The target was the chi subunit of DNA polymerase III from Gammaproteobacteria.

Target sequence: MKQLMTNIIFYRIKGDYDSLLLFTCQLTAKAYKKNFSVLINTPDEDTSNKIDEKLWGFEPTAFIPHHIESAPSSSIAINHDHKPGIHDHLLINLSDVSTPKWFSRFKEVIEIVHDGKEVIDSKRKQYSFYRNRGYPIAYYDLTETN

Starting minibinder sequence: NERARRKLRQMAGYKAKMRRLLRRLQRHVAEHGGSMQTPEARSLMRQMDAAVAQFFVAKAQYEEILRQ

A model of the two together, with the target as the first chain:
């Protein structure tokens, strides 16, 4: 059986927590148009609720059905309980503590680095984690595109 | 343009409907051991399909108004 390695993508963005939430919605919308299954891993219920609300409203002409917690009915899920559910294409990791142990079941993992100092430090550790294990890593610095 | 604004409100309404349907389905599935094979789950999924169709009809109408 041939197994493809997970592709790791780091985005460096300008801004703070609010910029992170909006960028996540934008990434999710693009993935949804491509018919990807997406899991948004969040550090806590508050972040899950904020992403949920923003996905419904951030773009008036966007239609991105999603739910919090695992359910078989939507291609987009938001989860803060560190369980992967049934999604297997794209993991957007908003946790700044650690990489979920099951990250490698996904075809792609996105890590996002905004201007928060604790986030920058945590994401440097995550970069080293992936690099030391031989995962292919793409890095996109978007801080100069605005 | 009042016609375009009306379509935006219609789109927002269909999103709100979808949001309510998803919450009902999630609750129902949790109450039935994860099963999607109940008459209620199938009814909710049909209503969700209808909301998707309604939203994209409204979106197409909105885009046509903007071309005029």
């Amino acid at each position: 059986m041939k197994q493809l390695m997970t592709n790791i993508i780091f985005y460096r963005i300008k801004g703070d927590y609010d910029s992170l939430l909006l960028f996540t919605c934008q990434l999710t919308a693009k993935a949804y148009k491509k018919n990807f299954s997406v899991l948004i891993n969040t550090p806590d219920e508050d972040t899950s609720n904020k992403i949920d609300e923003k996905l419904w409203g951030f773009e008036p002409t966007a239609f991105i059905p999603h739910h919090i917690e695992s359910a078989p009915s939507s291609s987009i899920a938001i989860n803060h309980d560190h369980k992967p559910g049934i999604h297997d294409h794209l993991l957007i990791n908003l946790s700044d503590v650690s990489t979920p142990k099951w990250f490698s079941r996904f075809k792609e993992v996105i890590e996002i680095v905004h201007d928060g100092k604790e986030v920058i430090d945590s994401k440097r550790k995550q970069y080293s984690f992936y690099r030391n294990r031989g995962y292919p890593i793409a890095y996109y610095d978007l801080t100069e595109t605005n | 343009n009042e016609r375009a604004r009306r379509k935006l409100r219609q789109m927002a309404g269909y999103k709100a409907k979808m949001r309510r349907l998803l919450r009902r389905l999630q609750r129902h599935v949790a109450e039935h051991g994860g099963s999607m094979q109940t008459p209620e789950a199938r009814s909710l999924m049909r209503q969700m399909d209808a909301a998707v169709a309604q939203f994209f009809v409204a979106k197409a109408q909105y885009e046509e108004i903007l071309r005029q």

All structures and binding outcomes described here were computed, and none was measured in an assay.

The first mutant was His28Ser+Val52Ile+Phe56Tyr. Val52 and Phe56, on the binder's second helix, lay against target Phe63, while binder His28 had no lasting contact. The combination was predicted to be about neutral for binding, and the starting design remained the running best. Ile52 kept its contact and Tyr56 only grazed the target ring, suggesting some tolerance for conservative changes here.

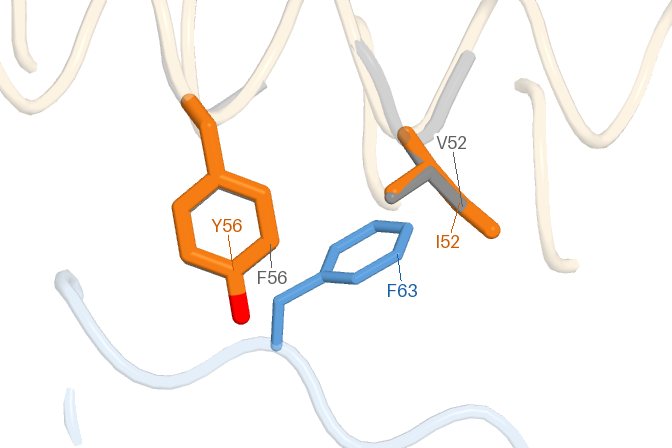
Val52Ile and Phe56Tyr beside target Phe63, with old side chains in gray, new ones in orange and target residues in blue. Throughout, dashed lines are the polar contacts of just the one model drawn; the text counts only contacts that most of the models share.

Leu22Met+Phe55Tyr+Phe56Ile altered a first-helix leucine touching target Trp56 and Pro65, and two rings on target Phe63, of which Phe55 also met target Thr61. In the prediction it seemed to hurt binding badly. The mutant could not be placed reliably on the target, so contacts offered no explanation.

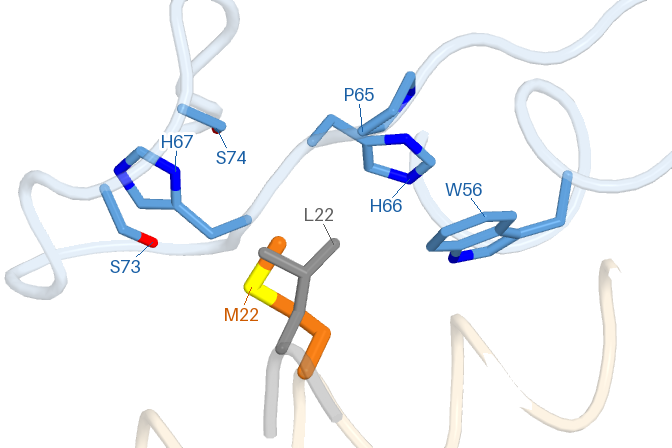
Leu22Met near target Trp56, Pro65 and His67.

Lys15His+Met18Gln+Arg19Lys changed three first-helix residues around target Trp56. Lys15 hydrogen-bonded to the target backbone at Trp56, Glu59, Pro60 and Ala62, Met18 also touched target Phe63 and Pro65, and Arg19 formed salt bridges with target Asp52 and Glu53. In this binder, the set sharply reduced predicted binding. No dependable complex emerged, and lost polar or hydrophobic interactions could each have been responsible.

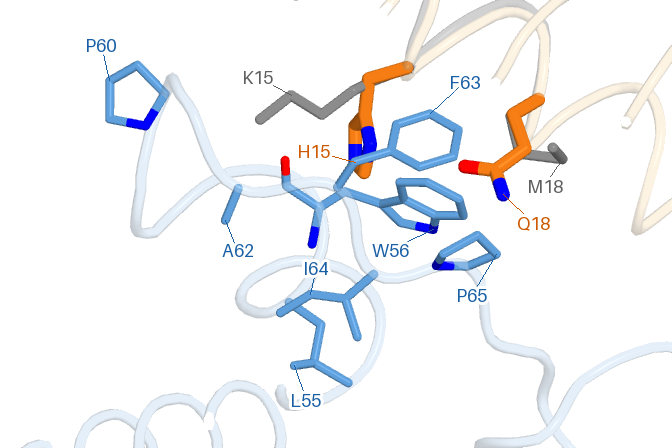
Lys15His and Met18Gln laid onto the earlier pose, with target Trp56, Ala62, Phe63 and Pro65.

In Leu22Ala+Arg23Ser+Phe55Trp, the leucine had touched target Trp56 and Pro65, the arginine had brushed target Asp52, and the phenylalanine had covered target Thr61 and Phe63. The mutant was computed to be strongly unfavorable. Its placement was uncertain, though a gap at position 22 or crowding at 55 was a plausible cause.

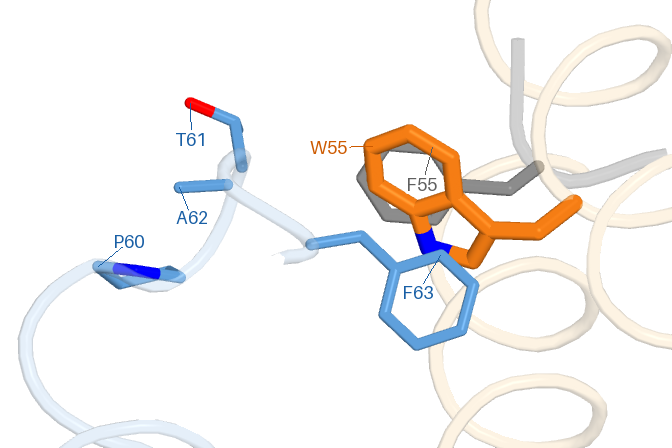
Phe55Trp beside the target loop from Pro60 to Phe63.

Met18Ala alone shortened the side chain resting on target Trp56, Phe63 and Pro65. It appeared to hurt modelled binding, and no clear binding mode was found. A methyl group was probably too small to cover this hydrophobic patch.

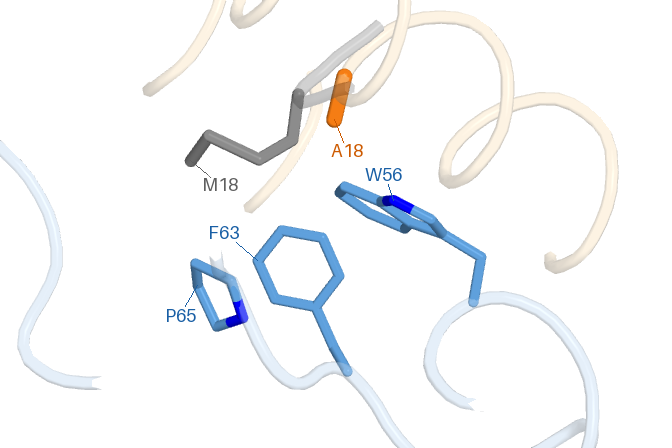
Met18Ala with target Trp56, Phe63 and Pro65.

Arg19Tyr replaced the residue that paired with target Asp52 and Glu53 and leaned on target Trp56. It greatly reduced predicted binding, leaving the complex ill defined. A neutral ring presumably could not stand in for a flexible cation beside the carboxylates.

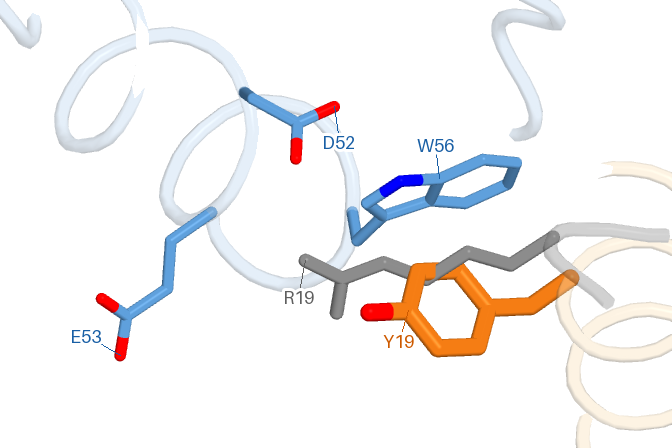
Arg19Tyr with target Asp52, Glu53 and Trp56.

Met11Gln+Lys15Arg+Arg19Lys changed a methionine touching target Thr61 and interchanged the backbone-binding lysine and the salt-bridging arginine. It was predicted to be highly unfavorable and gave no trustworthy arrangement. Since charge was conserved, the shape of the basic groups may have mattered, although losing Met11 could also have contributed.

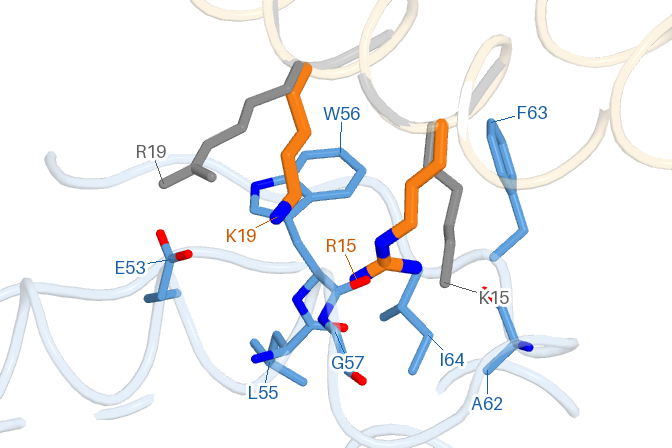
Lys15Arg and Arg19Lys laid onto the earlier pose, with target Glu53, Trp56, Ala62 and Phe63.

Arg19Pro again replaced the partner of target Asp52, Glu53 and Trp56. By computation it seemed to damage binding severely, and the binder's position was unresolved. Besides removing the charge, proline lacks a backbone amide hydrogen and may have distorted the first helix.

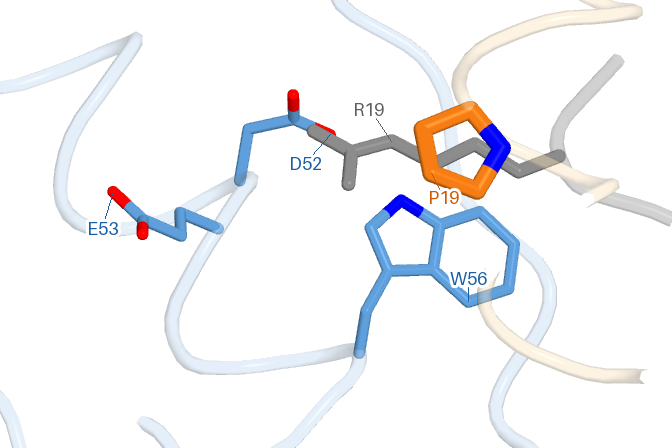
Arg19Pro beside target Asp52, Glu53 and Trp56.

Met18Tyr put an aromatic ring in place of the methionine on target Trp56, Phe63 and Pro65. It greatly boosted predicted binding and became the running best. Tyr18 kept the same partners, and its broad, rigid ring probably fitted their cyclic side chains better. The gain came even though binder Lys15 lost its hydrogen bond to target Pro60 and binder Leu22 left target Trp56 and Pro65.

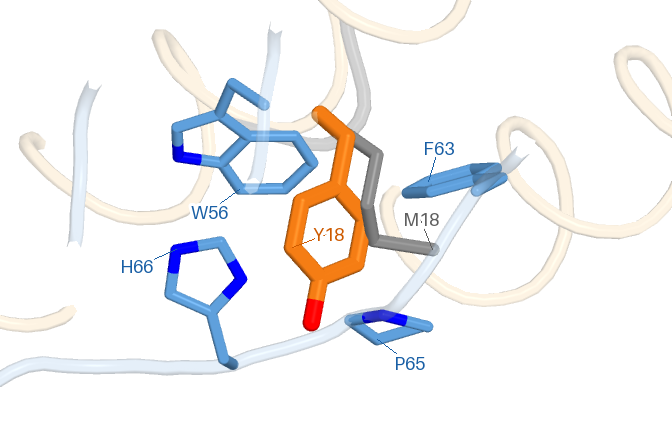
Met18Tyr among target Trp56, Phe63, Pro65 and His66.

Met36Gly+Val52Ile, made on the Tyr18 design, removed a loop side chain touching target Pro72 and enlarged the valine on target Phe63. The pair was computed to be favorable and was carried forward. Gly36 made no lasting contact and Ile52 stayed on its target ring, while binder Met45 reached target Pro72 and Ser73 and binder Gln26 gained a hydrogen bond to the backbone of target Ser70. The binder may have settled closer to this target loop, but neither mutation was tested alone.

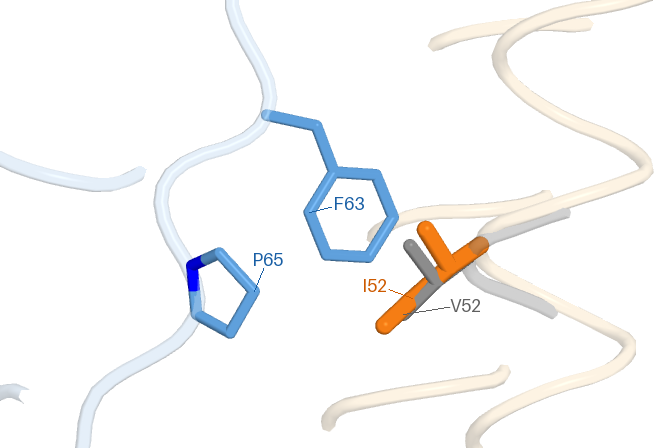
Val52Ile with target Phe63 and Pro65.

Tyr18Phe+Met45Thr took the hydroxyl from the ring on target Trp56, Phe63 and Pro65 and shortened the second-helix methionine on target Pro72 and Ser73. It appeared to weaken modelled binding greatly. Phe18 retained its partners, but Thr45 made no stable contact and binder Lys59 stopped packing against target Thr61. Loss of the methionine was a likely cause, though a role for the hydroxyl could not be excluded.

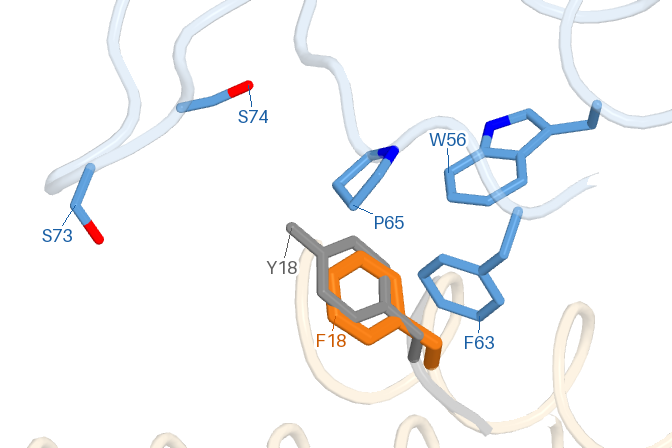
Tyr18Phe with target Trp56, Phe63, Pro65 and Ser73.

Arg19Val+Met48Tyr replaced the salt-bridging arginine and a second-helix methionine that skimmed target Ser73. Together they cut predicted binding steeply, with no reliable placement. Valine could not pair with the target's acids, which may have sufficed, and the tyrosine's effect remained unknown.

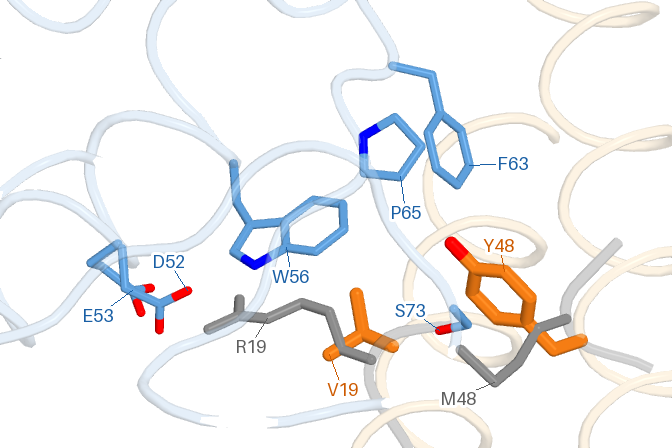
Met48Tyr and Arg19Val laid onto the earlier pose, with target Asp52, Glu53, Trp56 and Ser73.

Arg19Gly+Leu25Tyr removed the same arginine and enlarged a first-helix leucine on target Pro72. The result was predicted to be very unfavorable. Tyr25 touched target Ala71 and Pro72, and other contacts came and went, but Gly19 held nothing. Added packing at the loop apparently could not offset the missing salt bridges, and glycine may also have loosened the helix.

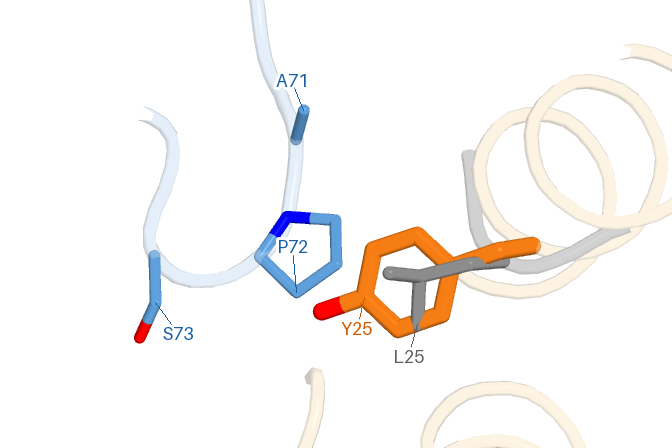
Leu25Tyr beside target Ala71, Pro72 and Ser73.

Leu22Asp+Leu25Ser+Ala51Gly changed leucines then resting on target His67 and Pro72, respectively, and an alanine at the edge of target Phe63. It seemed to hurt computed binding. Asp22 hydrogen-bonded to target His67, but Ser25 and Gly51 made no lasting contact. Binder Arg19 lost target Asp52, and binder Gln26 lost its bonds to the target backbone, so the new hydrogen bond probably repaid only part of the cost.

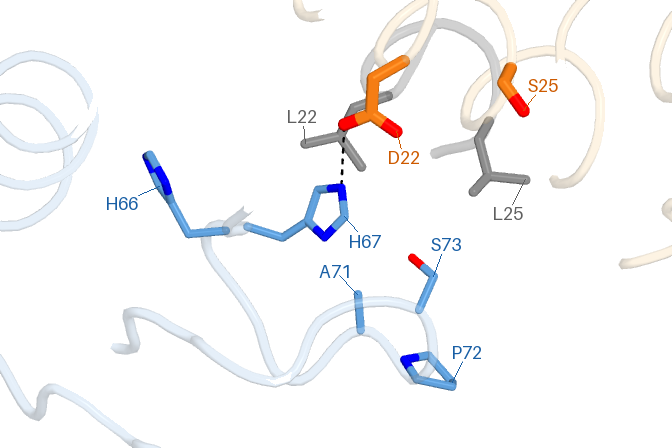
Leu22Asp and Leu25Ser with target His67, Ala71 and Pro72.

Met11Gln+Tyr18Met+Met45Val altered the residues on target Thr61, on the patch around target Trp56, and on target Pro72 and Ser73, respectively. In this binder, it reduced predicted binding drastically and yielded no convincing complex. Reversing the earlier gain at position 18 was probably part of the reason.

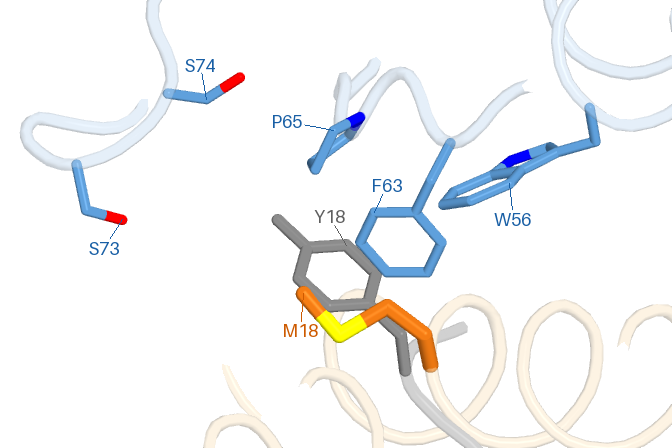
Tyr18Met with target Trp56, Phe63 and Pro65.

Arg19Asn substituted a short, neutral amide for the partner of target Asp52, Glu53 and Trp56. It was computed to be unfavorable. Asn19 still touched the tryptophan, but the salt bridges vanished and binder Met45 left target Pro72 and Ser73. Packing alone thus seemed insufficient at position 19.

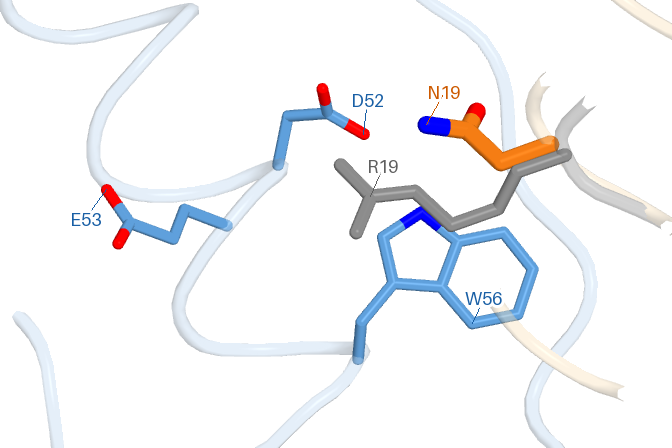
Arg19Asn near target Asp52, Glu53 and Trp56.

Leu25Pro+Phe55Glu replaced the leucine on target Pro72 and the ring spanning target Thr61, Ala62 and Phe63. In the model it appeared to harm binding greatly. Pro25 lost contact and Glu55 kept only target Phe63. Binder Ile52 gained target Pro65, but contacts with target Asp52, Ser70 and Ser73 were lost. A proline within a helix and a charge against a nonpolar surface were both plausible liabilities.

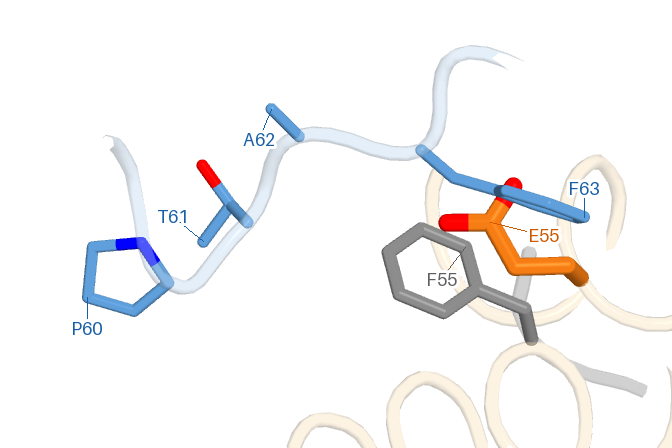
Phe55Glu beside target Thr61, Ala62 and Phe63.

His28Ser+Ala58Val+Glu63Phe changed one first-helix and two second-helix residues, none in lasting contact with the target. It boosted predicted binding and became the running best. Ser28 and Val58 stayed out of contact, while the binder's new Phe63 lay against target Thr61. This may have extended the interface, although its contribution was not separated from those of the other mutations.

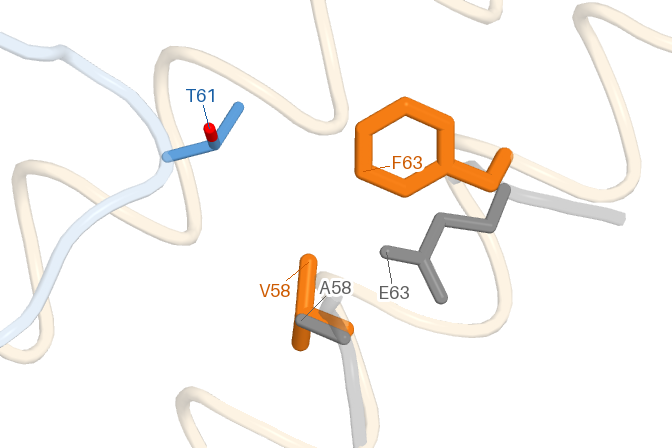
Binder mutations Glu63Phe and Ala58Val with target Thr61.

That mutant was the best design overall, carrying Met18Tyr+His28Ser+Met36Gly+Val52Ile+Ala58Val+Glu63Phe. It was predicted to bind far better than the starting design, with a confidently modelled interface.

Final sequence: NERARRKLRQMAGYKAKYRRLLRRLQRSVAEHGGSGQTPEARSLMRQMDAAIAQFFVVKAQYFEILRQ

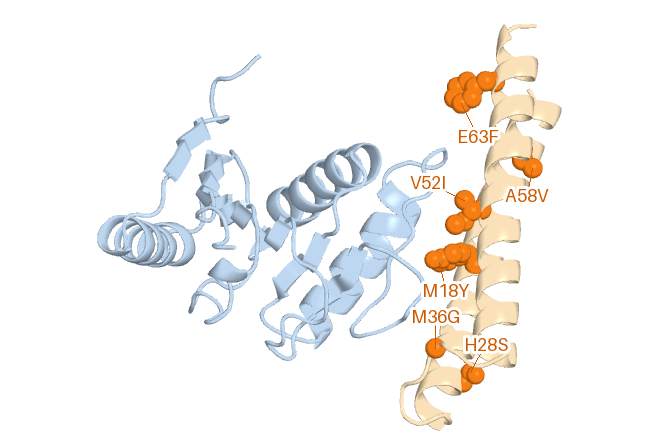
The whole final complex, with the target in pale blue, the binder in pale orange and side chains that differ from the start as orange spheres.

The predictions favored a first helix with tyrosine at position 18, covering target Trp56, Phe63 and Pro65, and arginine at 19, pairing with target Asp52 and Glu53. Single mutations supported both choices. The other preferences rested on contacts and combined mutations: lysine at 15 and glutamine at 26 to hydrogen-bond with the target backbone, and nonpolar side chains along the target's loop. Binder Ile52, Phe55 and Phe56 gathered around target Phe63, binder Leu22 met target His67, and binder Leu25, Val29 and Met45 covered target Pro72. Binder Met11, Lys59, Tyr62 and Phe63 surrounded target Thr61.

The predictions disfavored every mutant that replaced binder Arg19, even with lysine, as well as shrinking position 18 to alanine. Less directly, they argued against changing binder Lys15 or Phe55, shortening binder Met45, trading interface leucines for polar residues, and placing proline or glycine within the helices.